Engineer: A tryptophan near the start of the chain stands out in this site on the target, a bacterial CsbD-like domain-containing protein. The binder is a nanobody, numbered sequentially rather than by an antibody scheme.

Target: MNQHQWEGKWDQMKGQLRQTYGDLTDDELESAKGDREELVGRIKEKYGETKETINQKLDEIASKLN

Starting binder: EVQLVESGGGLVQPGGSLRLSCAASGFTLSTYNMAWYRQAPGKGRELVAGIDVFLVIFYADSVKGRFTISRDNAKNTLYLQMNSLRPEDTAVYYCAAFKRRAGSTDYVPDYWGQGTLVTVSS

Co-folded model of the target and the binder:
């Protein structure tokens, strides 16, 4: 099954997220990996960026991986 | 009540194109990981393409470069654009939805559609 290849893309996403948001821990990313709104909220708390800015950066990261 | 309803299947010649749709109701599509699976006669279901809640996309090697997964959040609808179709793409195509959860198998679908038949033949 192709599921393992898809699972590996999450590891790539985490790496990109930590390059952009260096204060995010692996535990924080794993706890939010199924909930985009939770991740956006954690980034907003740590960095003070707007939800609009955070979502734009998340979408740019996803585009680089695709 | 959660429902996934596929449409857009049909008979097409080799080299042709089809666009499949999966209308979701009972949940907001963007909050779930979404996938297309297919099942050829006498075979198990196989993952064809997926898009997660972060918009990271996966394609099976057999369809890469020919198929494109996408979604329209305003219509709560998932799409599969299928180009350069081959007879081996003949299958019932299923839309699936699931959540990735910490400490669990992330790619076991919670919900399935009824499927739409795609036949690629001369």
């Amino acid at each position: 099954m192709n599921q393992h290849q898809w699972e590996g893309k999450w590891d790539q996403m985490k790496g990109q997220l930590r390059q952009t948001y260096g204060d995010l821990t692996d535990d924080e990313l794993e706890s939010a990996k199924g909930d985009r709104e939770e991740l956006v909220g954690r980034i907003k708390e740590k960095y003070g960026e707007t939800k609009e800015t955070i979502n734009q950066k998340l979408d740019e990261i996803a585009s680089k991986l695709n | 009540e959660v429902q996934l309803v596929e449409s857009g299947g049909g008979l097409v010649q080799p080299g042709g194109s089809l666009r499949l749709s999966c209308a979701a109701s009972g949940f907001t599509l963007s909050t779930y990981n979404m996938a297309w699976y297919r099942q050829a006669p006498g075979k198990g279901r196989e993952l064809v393409a997926g898009i997660d809640v972060f918009l990271v996309i996966f394609y099976a090697d057999s369809v890469k470069g020919r198929f494109t997964i996408s979604r329209d959040n305003a219509k709560n609808t998932l799409y599969l654009q299928m180009n350069s179709l081959r007879p081996e793409d003949t299958a019932v195509y299923y839309c699936a939805a699931f959540k990735r959860r910490a400490g669990s198998t992330d790619y076991v679908p919670d919900y399935w559609g009824q499927g739409t038949l795609v036949t690629v033949s001369s």

How do they meet?

Analyst: Every structure and binding outcome here comes from computation, not measurement. That tryptophan, target W6, touches binder A35, L47, F58, F98 and Y107. In the binder's CDR2, F54 lies among target W10, M13, K33, R36 and L39, while V53 rests against target G34 and R36.

Engineer: The first round is I57E, in CDR2. What happens?

Analyst: Predicted affinity rises, making this the running best. Like isoleucine, glutamate touches target N66 and hydrogen-bonds through its backbone to K9 and N66. Binder V56 gains contact with target L65. A charged side chain may suit these polar surroundings, though the preserved contacts don't establish why.

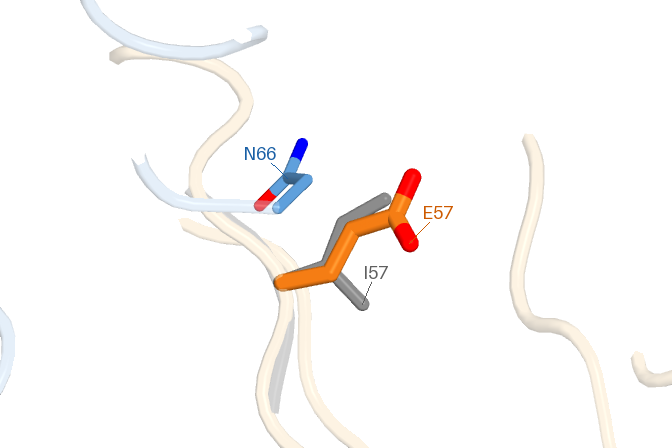
I57E beside target N66, with the old side chain gray, the new one orange and the target blue. The close-ups each come from a single predicted structure, whose polar contacts are dashed; the text follows the consensus of the predictions, so the two can differ.

Engineer: What about T31S in CDR1, G50K and L55H in CDR2, and Y107F in CDR3?

Analyst: The modelled interaction gets much weaker, so the running best stays. Previously, binder T31 grazed target G34, G50 grazed W6, Y107 grazed Q3 and E7, and the L55 backbone bonded to N66. Now the binder cannot be placed reliably. Lysine might crowd target W6, but no swap is isolated.

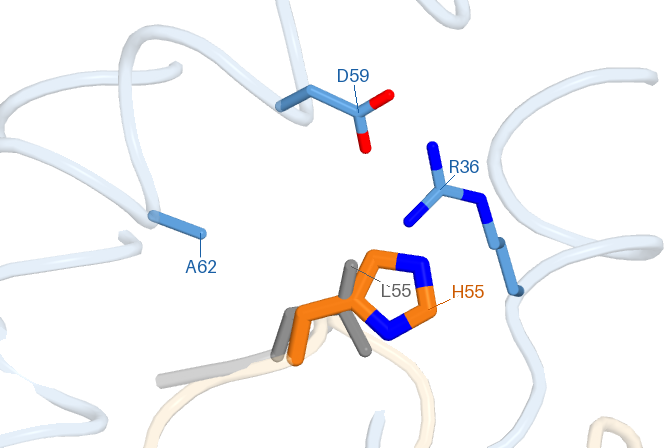
L55H with target R36, D59 and A62.

Engineer: And V53I and F58D in CDR2, with G103S and P109F in CDR3?

Analyst: Predicted affinity falls sharply, and the set is dropped. Binder V53 had touched target R36, and F58 had covered N2, Q5 and W6; neither CDR3 position had a lasting contact. No dependable arrangement emerges afterward. Trading a ring for a charge beside target W6 is one plausible cause.

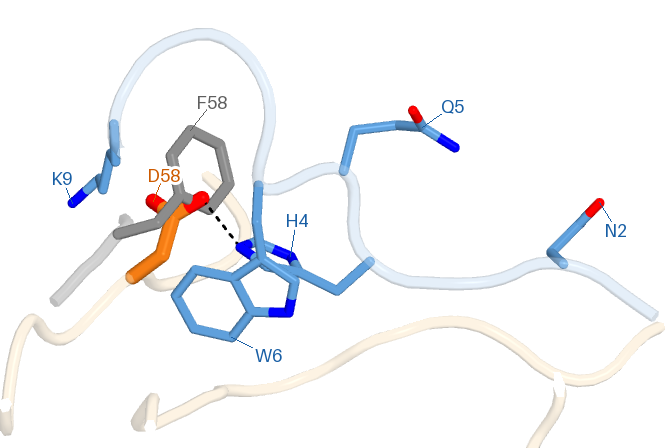
F58D with target N2, H4, Q5, W6 and K9.

Engineer: How about N33L in CDR1, L55G and F58L in CDR2, and F98L in CDR3?

Analyst: Together they are expected to enhance affinity, and all join the running best. The binder shifts. Its position 33, previously unengaged, reaches target W6. Binder 58 keeps target Q5 and W6 but exchanges N2 for K9, binder 98 moves from W6 to M1, and G55 retains the backbone bond to N66.

Elsewhere, binder Y37 meets target M1, V53 meets G34, and R100 bonds to the E30 backbone. Binder A35 and L47 leave W6, and L47 loses its bond to N2. The rearranged fit may explain the gain, but credit belongs to the group.

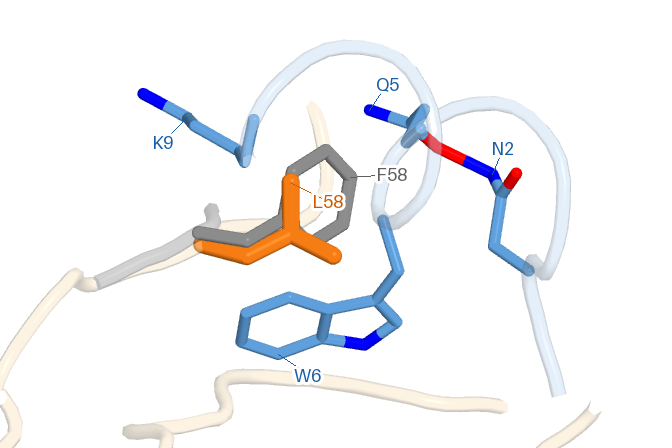
F58L with target N2, Q5, W6 and K9.

Engineer: What does Y107R do alone, in CDR3?

Analyst: It is expected to reduce affinity greatly and is discarded. The tyrosine's backbone bond to target Q3 gives way to an arginine contact with M1, and binder T105 loses its backbone bond to target K33. A flexible, positive side chain may seat this loop less well than an aromatic ring.

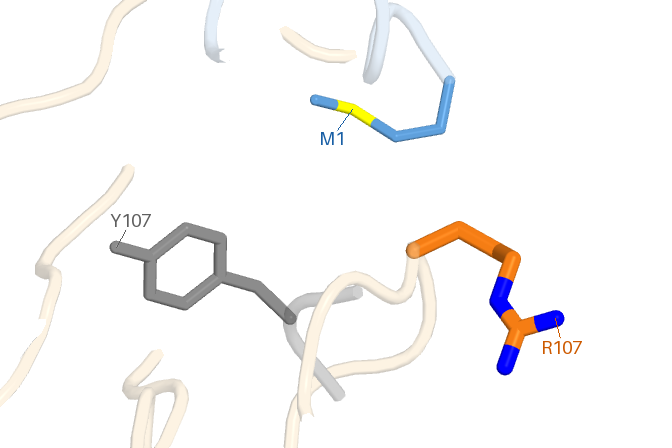
Y107R near target M1, with the old binder overlaid on the new pose.

Engineer: Take D52E and F54V in CDR2, plus L98G and Y107K in CDR3.

Analyst: Predicted affinity falls steeply, so none is kept. Binder D52 had touched target W6, F54 had nestled among W10, M13, R36 and L39, L98 had met M1, and the Y107 backbone had bonded to Q3. The new placement is too uncertain to describe. Losing so much nonpolar surface probably contributes.

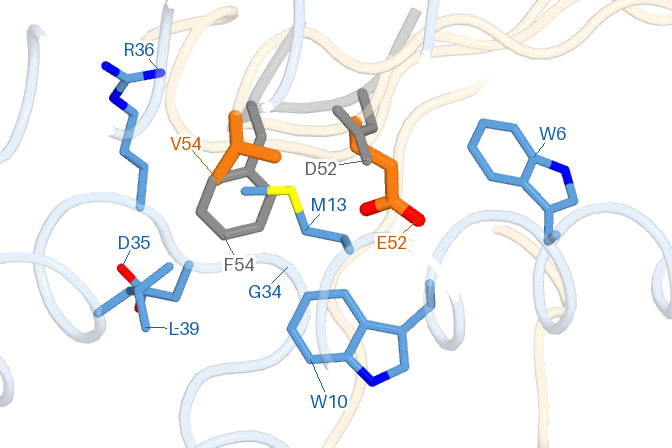
F54V and D52E with target residues including W6, W10, M13, R36 and L39.

Engineer: What follows from V53I and G55N in CDR2, with L98Y and Y107H in CDR3?

Analyst: The modelled interaction gets far weaker, leaving the running best unchanged. Binder I53 adds target D35 but loses the backbone bond to R36, while N55 keeps the bond to N66. Binder Y98 and Y37 are both off target M1, and H107 touches Q3 without the former hydrogen bond. Binder R100 leaves target K33 for G34. This suggests a disturbed CDR3, without identifying the responsible swap.

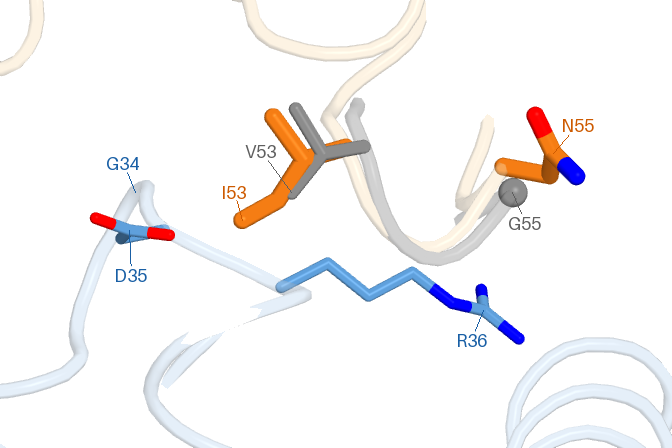
V53I and G55N with target G34, D35 and R36.

Engineer: How does L33D fare, in CDR1?

Analyst: Predicted affinity rises, and the swap enters the running best. Aspartate touches target W6, as leucine did. Binder L47 and L98 now meet W6 too, and V56 meets target L65. Binder Y37 leaves target M1, while V53 and R100 lose their bonds to R36 and E30, respectively. Perhaps the smaller residue lets its neighbours close around the tryptophan.

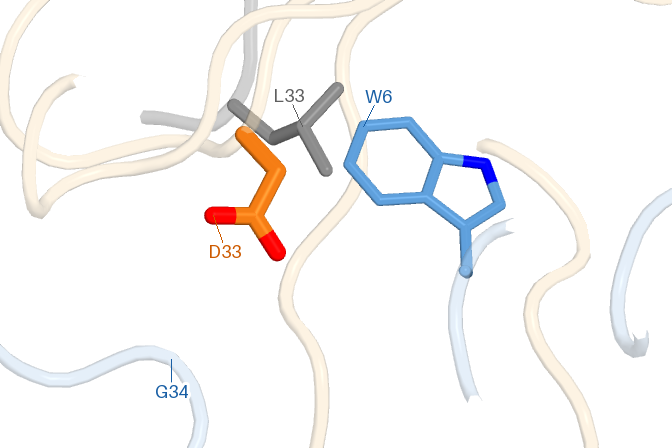
L33D with target W6 and G34.

Engineer: And T31V, in the same loop?

Analyst: Predicted affinity holds about level, so threonine stays. Either residue only brushes target G34. Binder K99 gains a hydrogen bond to that glycine's backbone, with no evident benefit.

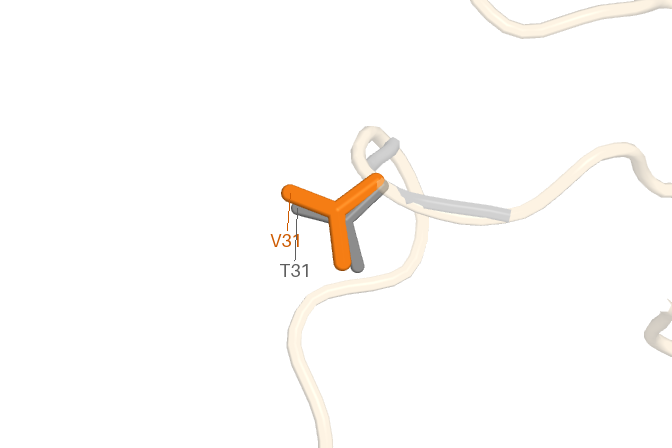
T31V, with no target residue close enough to draw.

Engineer: What about G55N by itself, in CDR2?

Analyst: The modelled interaction is essentially unchanged, and glycine remains. The backbone bond to target N66 persists, and binder V53 regains its bond to target R36. Working through the backbone may make position 55 tolerant.

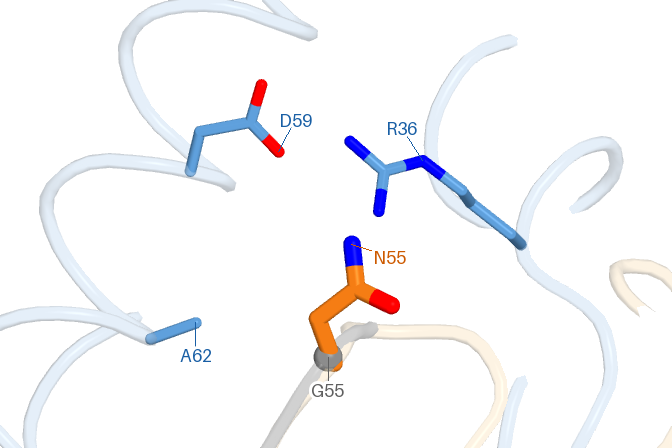
G55N with target R36, D59 and A62.

Engineer: What comes of F54N, next door?

Analyst: Predicted affinity falls a long way, so phenylalanine is retained. Its ring touched target W10, M13, R36 and L39, whereas asparagine keeps only M13. Binder D33 and L98 also lose target W6, and V53 loses D35. A small polar amide probably cannot fill this largely hydrophobic pocket, loosening the surrounding interface.

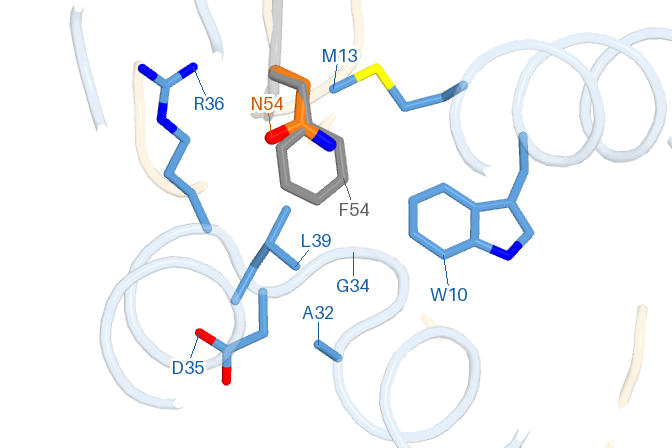
F54N with target residues including W10, M13, R36 and L39.

Engineer: And T31S alone, in CDR1?

Analyst: It is expected to leave affinity much the same and isn't adopted. Serine skims target G34 just as threonine does, consistent with a peripheral position.

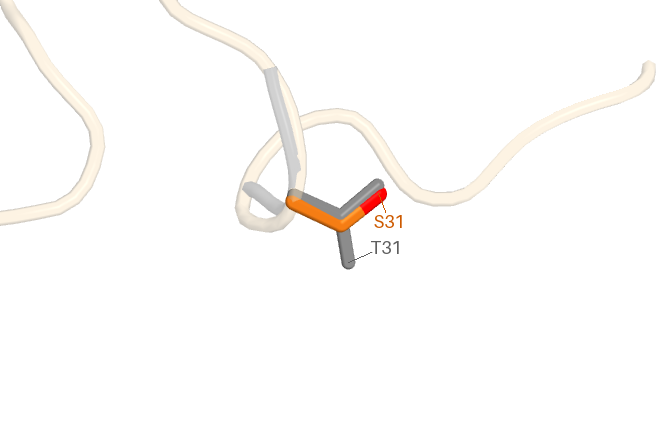
T31S, with no target residue near enough to show.

Engineer: How does the round with V53S go, in CDR2?

Analyst: The modelled interaction gets weaker, and valine stays. Its packing against target G34, D35 and R36 is replaced by hydrogen bonds to the G34 and R36 backbones. Binder F54 gains contacts with target G34 and target L58, plus a backbone bond to R36, but binder L98 leaves W6. The added bonds apparently don't repay the lost packing, perhaps because polar groups must shed water to form them.

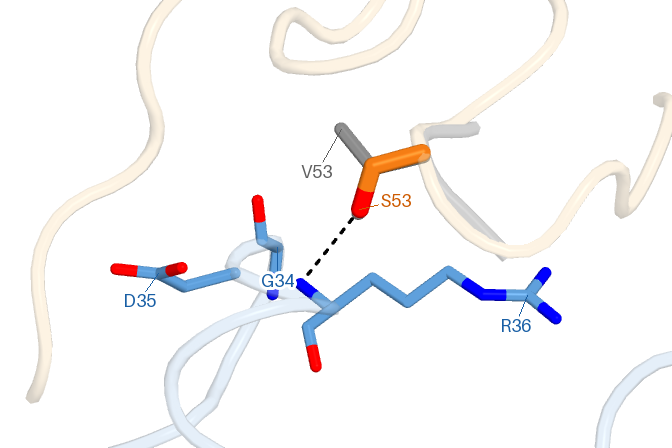
V53S with target G34, D35 and R36.

Engineer: What about V53E?

Analyst: That swap is expected to reduce affinity substantially and is set aside. Glutamate still touches target G34 and R36, bonds to the G34 and D35 backbones, and bonds through its own backbone to R36. Binder F54 reaches target L58, and A102 moves from target E30 to S31. These contacts don't explain the loss; confining a negative charge near target D35 might.

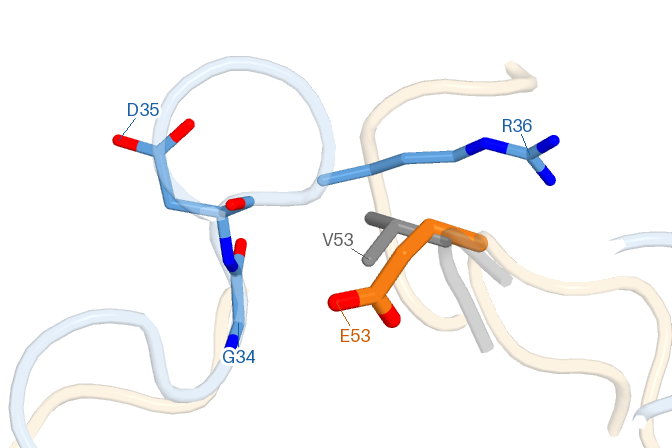
V53E with target G34, D35 and R36.

Engineer: And V53G?

Analyst: Predicted affinity falls heavily, so the running best stands. Glycine offers a backbone bond to target R36 but none of valine's packing. Binder K99 bonds to target G34 and Y107 meets K33, while L47 leaves W6. Taken with serine and glutamate, this suggests that position 53 needs compact nonpolar bulk.

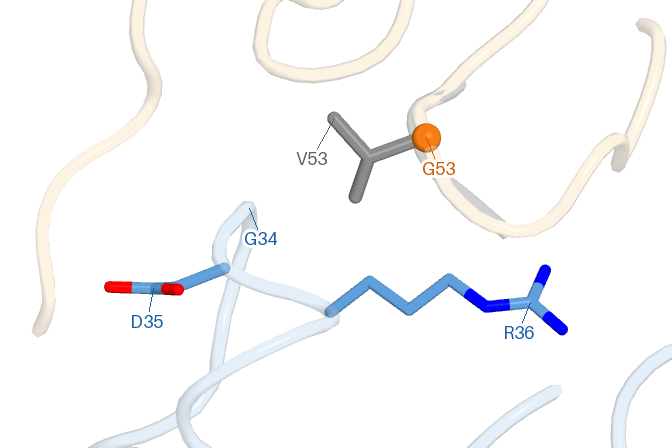
V53G with target G34, D35 and R36.

Engineer: What does R101K do, in CDR3?

Analyst: Predicted affinity hardly moves, and arginine stays. It lightly touches target E30 and K33, while lysine grazes only K33. Keeping the charge at a marginal contact plausibly changes little.

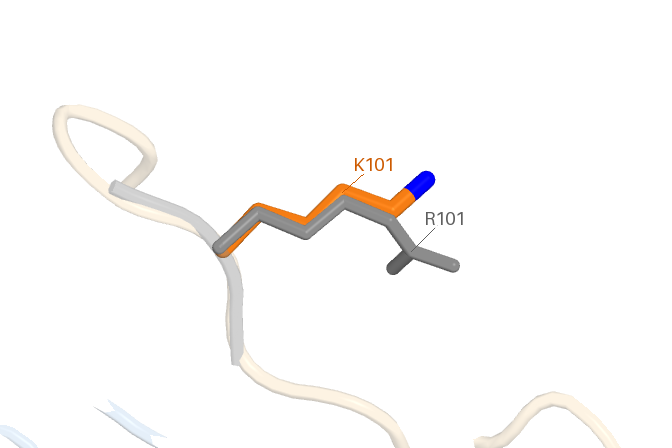
R101K, with no target residue within drawing range.

Engineer: Which design comes out best overall?

Analyst: The one completed by L33D, with predicted affinity far above the start and a confidently modelled interface. Relative to the starting binder, it carries N33D, L55G, I57E, F58L and F98L.

Final binder: EVQLVESGGGLVQPGGSLRLSCAASGFTLSTYDMAWYRQAPGKGRELVAGIDVFGVELYADSVKGRFTISRDNAKNTLYLQMNSLRPEDTAVYYCAALKRRAGSTDYVPDYWGQGTLVTVSS

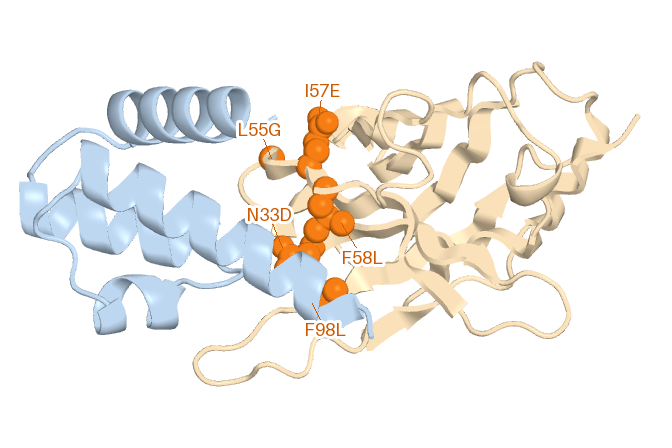
The final complex, with the target pale blue, the binder pale orange and side chains that differ from the start as orange spheres.

Engineer: So what does this target want from a binder?

Analyst: The predictions favor a large hydrophobic side chain, phenylalanine here, at binder 54, among target W10, M13, R36 and L39, and valine at 53 against G34, D35 and R36. They favor surrounding target W6 with binder L47, L58, L98 and Y107, with aspartate preferred to leucine at binder 33. Y107 also reaches target Q3, E7 and K33.

Backbone bonds complete the modelled interface: binder 55 and 57 hold target N66, with glutamate preferred to isoleucine at 57, while binder G103 and S104 hold target E30 and K33. Binder 31, 55 and 101 tolerate the single swaps tried. The predictions argue against a small polar residue at 54, arginine at 107, and replacing the valine at 53 with glycine, serine or glutamate, even when new hydrogen bonds appear.